Q: Which surface of the target does the binder cover?

A: The target is a GNAT family acetyltransferase from Gammaproteobacteria. A 65-residue minibinder lays its third strand along an exposed strand of the target, while its second strand and two helices cover the largely nonpolar surface on either side. All structures and binding effects here are computed, not measured.

Q: The target sequence is: MTRLWNDLDKDISRKLKVQPELFFVAEVDGNVIASAMAGYDGHRSAIYYLVVSPAYQGRGVGRLLTGHIEEHLASIGCPKLDIHVRSSNKSVLALYHSLGYSVEDTLCAAKRLIPDTIKRGSGFG

The binder starts as: MKEEVEAEYDDGDGVTFKRTMYELDGKKVYIYPVSEILKSYEKKKKPSKLFKKILSFLKKFFGLN

Computed backbone of the complex, before any changes:
């Protein structure tokens, strides 16, 4: 198991340890064809990734998976669901717009807390 | 249509978990959280066929190598 987890992106590995009950997959004919990673912090929730296999794109799977997540989050009392998607992903943006999501007039600022290559304790300076 | 369906996990273990079933264009679409598959792995200490399919899908879309 450990080696299988080590093959995943660090974000996925951390999500599987924190809230795997909000990491959903969709299956058709025994095959995984879509997934969505969601999170809920007790105040608001977000979908961070929505991915649909190319063979199933444009056929309503993304809408179905999003709707499932919306119903689940509402059932546990979550009042608002945010979407975090790359601005270049026009098809996913169009899907969410069709589902009633609106782009908010808000900037997201970020700071890396764990550097990729910086050594700890480098006090020579 | 929407219903909860309890299904055995297909690796011969007899482990079952709930999946929500939808119909879309004449096909059944099952939606469930990965946590259900993680429970099976923790019990068996080895990945099932479905778990391996999930990993393969995720690797394809999340940074191979």
């Amino acid at each position: 198991m450990t080696r299988l987890w080590n093959d995943l992106d660090k974000d996925i590995s951390r999500k599987l340890k924190v809230q795997p009950e909000l990491f959903f997959v969709a299956e058709v004919d025994g095959n995984v064809i879509a997934s969505a990673m969601a999170g809920y912090d007790g105040h608001r929730s977000a979908i961070y990734y929505l991915v649909v296999s190319p063979a199933y794109q444009g056929r309503g799977v993304g809408r179905l998976l999003t709707g499932h997540i919306e119903e689940h989050l509402a059932s546990i009392g979550c009042p608002k669901l945010d979407i975090h998607v790359r601005s270049s992903n026009k098809s996913v943006l169009a899907l969410y717009h069709s589902l009633g999501y609106s782009v908010e007039d808000t900037l997201c600022a970020a700071k890396r807390l764990i550097p990729d290559t910086i050594k700890r304790g480098s006090g020579f300076g | 249509m929407k219903e909860e369906v309890e299904a055995e996990y297909d690796d011969g273990d007899g482990v079952t978990f709930k999946r929500t079933m939808y119909e879309l264009d004449g096909k059944k679409v099952y939606i469930y959280p990965v946590s259900e598959i993680l429970k099976s792995y923790e019990k068996k200490k080895k990945p099932s066929k479905l778990f391996k399919k999930i990993l393969s899908f995720l690797k394809k879309f999340f940074g191979l190598n």

With that as the parent sequence, the best design so far, what does R19V/L24M do?

A: No real change in binding is predicted. The binder's Arg19 forms a salt bridge with target Glu27, which valine cannot replace, while Met24 lies against target Gly60 and Val61 just as leucine does. The bridge appears dispensable in this pairing. Neither mutation is kept.

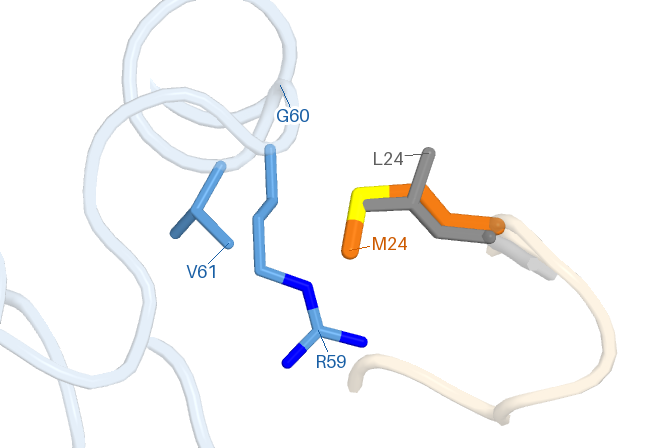
L24M near target Arg59, Gly60 and Val61, with the old side chain gray, the new one orange and target residues blue. Throughout, dashed lines are the polar contacts of just the one model drawn; the text goes by what most predictions agree on, which may be fewer bonds.

Q: How does L38I/F62V compare?

A: It is computed to be neutral and is set aside. In the binder's first helix, position 38 keeps target Trp5 and trades Pro20 for Met1 and Leu16. In the second, position 62 keeps target Ile12 and trades Tyr49 for Val51. Both remain hydrophobic, which may let them settle among different neighbors.

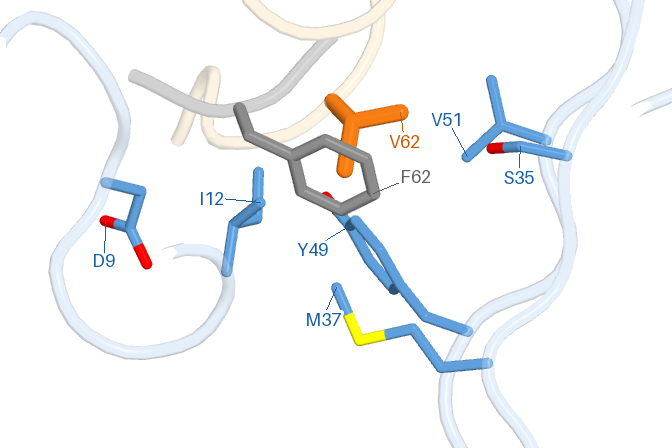
F62V with target residues including Ile12, Tyr49 and Val51.

Q: What about I54P?

A: This mutation is predicted to weaken binding, so the binder keeps Ile54. Isoleucine rests on target Val25, whereas proline finds no lasting partner. Proline also lacks the amide hydrogen a helix needs, and a disturbed second helix could explain why other contacts go too, such as binder Phe57 with target Ser35.

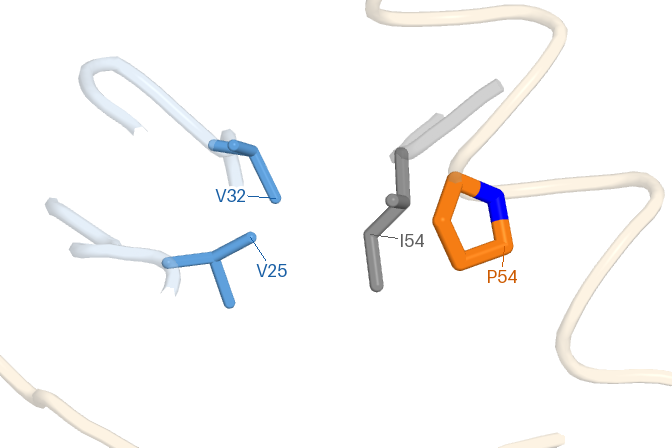
I54P beside target Val25 and Val32.

Q: And I31V, in the third strand?

A: Predicted binding stays level, and the parent sequence stands. The binder's Ile31 nestles among target Phe24, Ala26, Leu64, Leu65 and His68. Valine, one carbon smaller, reaches all but Leu64, which the binder's Leu24 now touches. The pocket seems to accept either branched side chain.

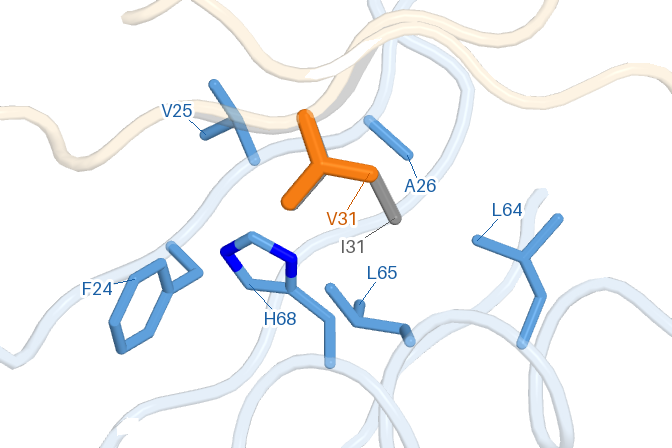
I31V among target Phe24, Ala26, Leu64, Leu65 and His68.

Q: What comes of K28R/Y41F?

A: Neither a gain nor a loss is predicted, so the pair is dropped. Lysine and arginine at binder position 28 both only graze target Glu27 and Val28. The binder's Tyr41 has no stable contact, and phenylalanine, lacking the hydroxyl, meets target Met1 and Leu4. That nonpolar contact brings no evident benefit in this candidate.

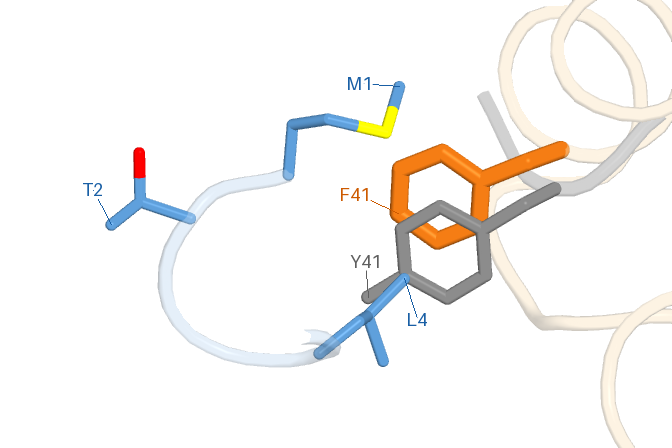
Y41F near target Met1, Thr2 and Leu4.

Q: What does L38I do alone?

A: It leaves computed binding about the same and is not adopted. Isoleucine sits against target Trp5 and Pro20, as leucine does, suggesting that the exact branching of this hydrophobic side chain matters little.

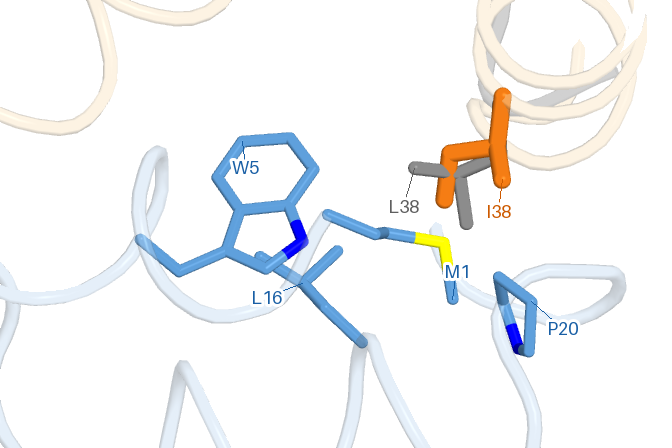
L38I with target Met1, Trp5, Leu16 and Pro20.

Q: How does K28Y fare?

A: The prediction is a tie, and the binder retains Lys28. Tyrosine skims target Glu27 and Val28 as lightly as lysine does. Side chains alternate faces along a strand, and this one probably points away from the target, which would fit the arginine result too.

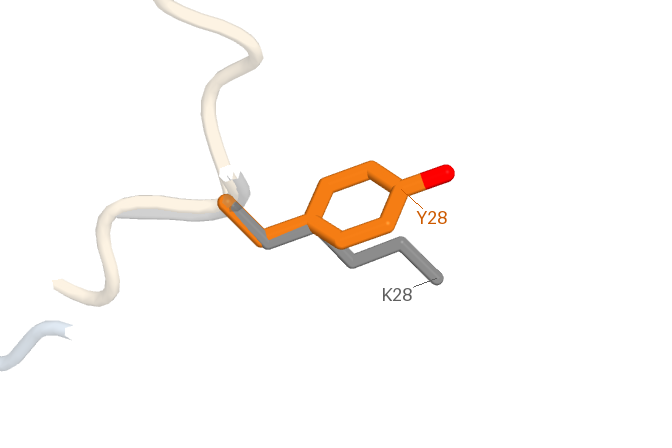
K28Y, with no target residue near enough to be drawn.

Q: And L38E?

A: That is a predicted loss, and it is discarded. The binder's Leu38 covers target Trp5 and Pro20, but glutamate merely brushes Leu16. The backbone hydrogen bond from binder Ser35 to target Pro20 also disappears, and new contacts from binder Tyr9 to target Glu27 and Gly30 do not compensate. Since isoleucine is tolerated, the likely trouble is placing a charge on a nonpolar patch.

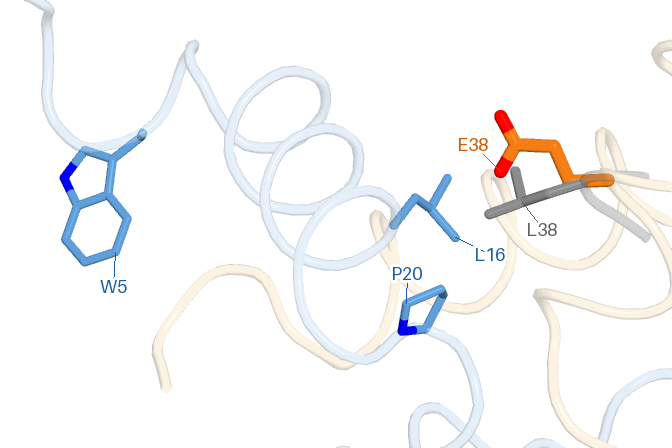
L38E near target Trp5, Leu16 and Pro20.

Q: What happens when K27E reverses a charge?

A: Binding is expected to hold steady, so the parent sequence stays. The binder's Lys27 leans on target Val28 and forms a salt bridge with Asp29. Glutamate puts a like charge near Asp29 but pairs with target Arg59, so the new attraction may offset what is lost.

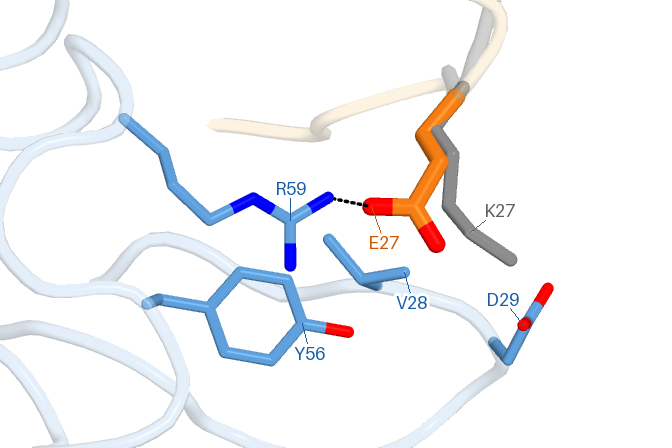
K27E with target Val28, Asp29, Tyr56 and Arg59.

Q: What about L58K, in the second helix?

A: It is computed to be unfavorable and is not kept. The binder's Leu58 contacts target Phe23, while lysine shifts to Ile12. Binder Val34 also loses target Leu16, and binder Ser35 its hydrogen bond to target Pro20. A charged group is probably costly to bury in this hydrophobic region.

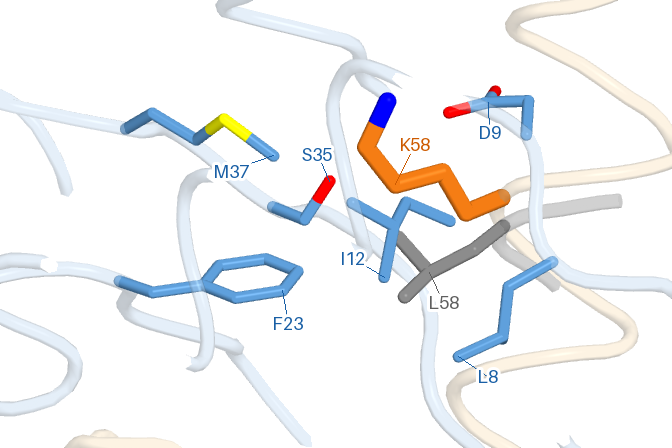
L58K among target residues including Leu8, Ile12 and Phe23.

Q: What is the effect of E4I?

A: Essentially none is predicted, and the binder keeps Glu4. That first-strand glutamate has no consistent partner, and isoleucine makes only glancing contact with target Glu71, an acidic residue that offers a hydrophobic side chain little.

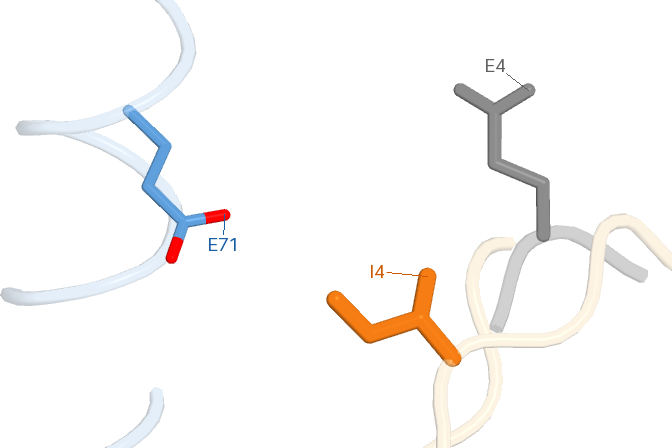
E4I near target Glu71, with the old binder laid onto the new pose.

Q: And E3K/K27E together?

A: The candidate is computed to match the parent sequence, which remains in place. Neither glutamate nor lysine at binder position 3 engages the target steadily here. At binder position 27, glutamate again exchanges lysine's bridge to target Asp29 for one to Arg59, while lying close to Asp29's negative charge.

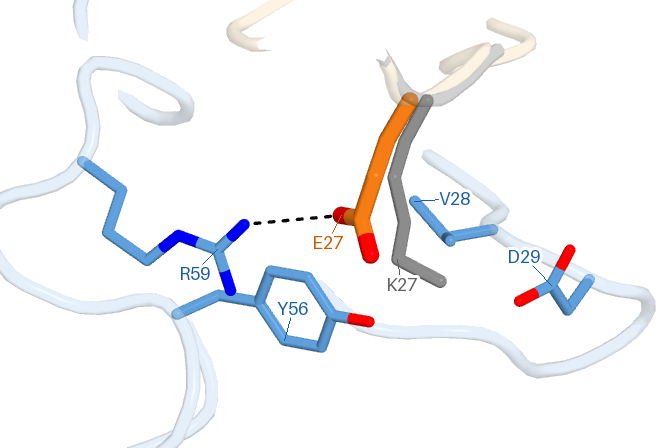
K27E in the double mutant, beside target Val28, Asp29 and Arg59.

Q: What does E3K do alone?

A: It is predicted to strengthen binding, and this candidate becomes the parent sequence. Where the binder's Glu3 has no partner, Lys3 forms a salt bridge with target Glu71, so better charge matching is a plausible cause. The contacts explain this only partly, because binder Lys2 gives up its own bridge to Glu71, binder Arg19 loses target Glu27, and binder Ser35 loses its hydrogen bond to target Pro20. Nor do they show why the Lys3 bridge is absent alongside K27E.

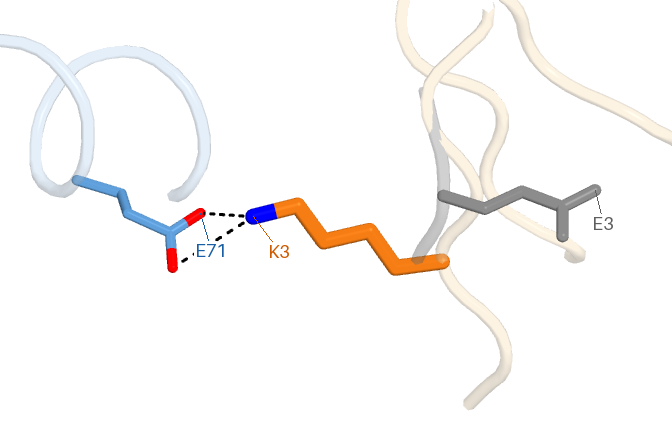
E3K beside target Glu71.

Q: With Lys3 in place, how does K43E/L50A compare?

A: It gives a predicted gain, and both mutations join the parent sequence. Binder position 43 has no persistent target contact before or after, and alanine at 50 drops leucine's faint touch on target Glu27. The changes appear elsewhere: binder Lys53 gains a salt bridge with Glu27 and lies against target Gly30, and binder Leu58 reaches target Trp5, while binder Lys59 loses its bridge to target Asp7. A smaller residue at 50 may make room for Lys53, but neither mutation appears alone, so the credit belongs to the pair.

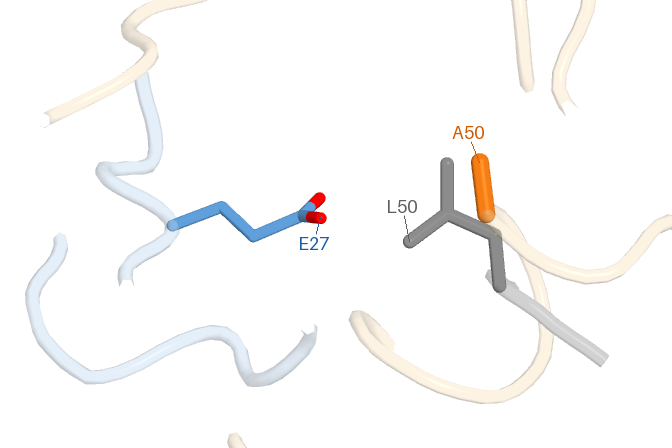
L50A near target Glu27.

Q: What does T20V do on that background?

A: Computed binding hardly moves, so the binder keeps Thr20. Valine has nearly the same shape, with a methyl in place of the hydroxyl, and both rest against target His68. The hydroxyl appears unnecessary for this contact.

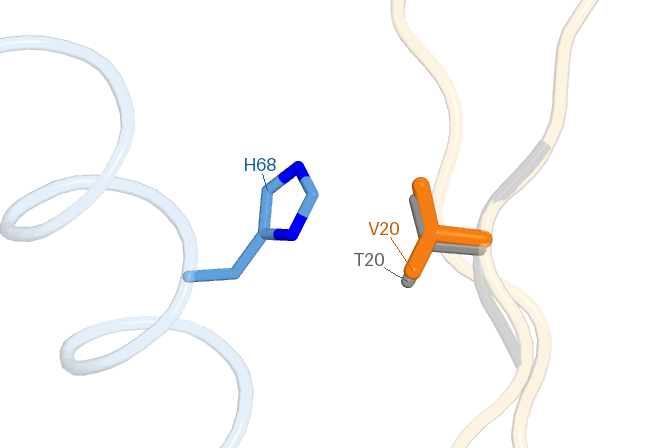
T20V beside target His68.

Q: And Y22V, along the same strand?

A: This is predicted to be neutral and is not carried forward. The binder's Tyr22 lies across target Leu64 and His68 and hydrogen bonds to the histidine, while valine retains only Leu64. Binder Ile31 also loses target Ala26, and binder Leu58 loses target Trp5. The contacts do not explain why these losses cost so little.

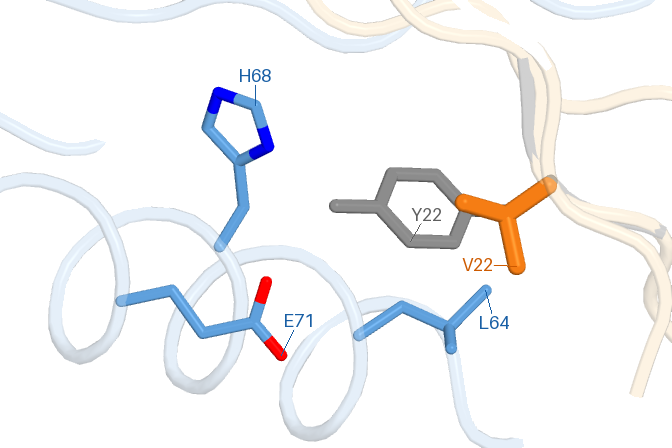
Y22V with target Leu64, His68 and Glu71.

Q: What about F61N?

A: Again, predicted binding is much the same, and the parent sequence holds. The binder's Phe61 spans target Val51, Ser53 and Pro54, while the smaller, polar asparagine touches only Val51. The ring may sit at the rim of the interface, where coverage counts for less.

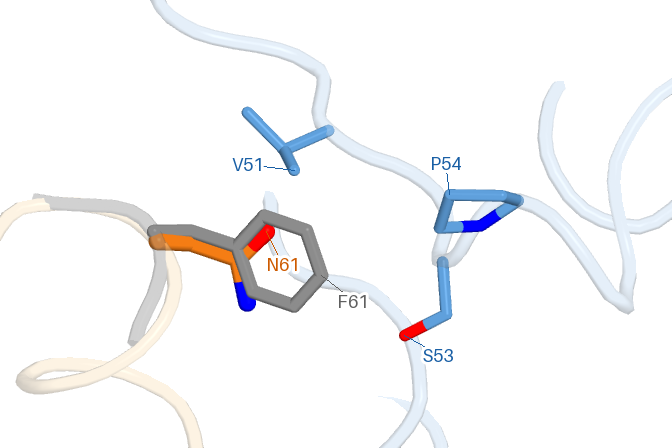
F61N near target Val51, Ser53 and Pro54.

Q: Which design is best overall?

A: The one carrying E3K/K43E/L50A, with a large predicted gain over the start and a confidently modelled interface.

Its sequence is: MKKEVEAEYDDGDGVTFKRTMYELDGKKVYIYPVSEILKSYEEKKKPSKAFKKILSFLKKFFGLN

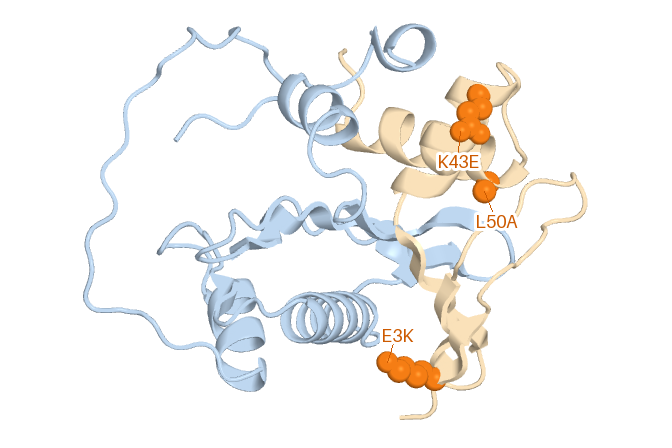
The whole final complex, with the target pale blue, the binder pale orange and the side chains changed by E3K/K43E/L50A as orange spheres.

Q: So what does this target want from a binder?

A: The predictions favor a paired strand flanked by hydrophobic side chains. Binder Tyr30, Tyr32 and Val34 make backbone hydrogen bonds with target Glu27, Val25 and Phe23, and isoleucine or valine at binder position 31 occupies the pocket by target Phe24, Leu65 and His68. The binder's helices supply leucine or isoleucine at 38 for target Trp5, Ile54 for target Val25 and Leu58 for target Phe23. Binder Phe57 covers target Val32 through Ser35, though no candidate tests it.

Around that core, the predictions favor lysines at binder positions 3 and 53 facing target Glu71 and Glu27, the latter bridge appearing when the binder has Glu43 and Ala50 together. Binder positions 4, 20, 22, 27, 28 and 61 tolerate the mutations tried. They argue against proline at 54 in the second helix, and against charges such as glutamate at 38 or lysine at 58, where the target presents a nonpolar surface.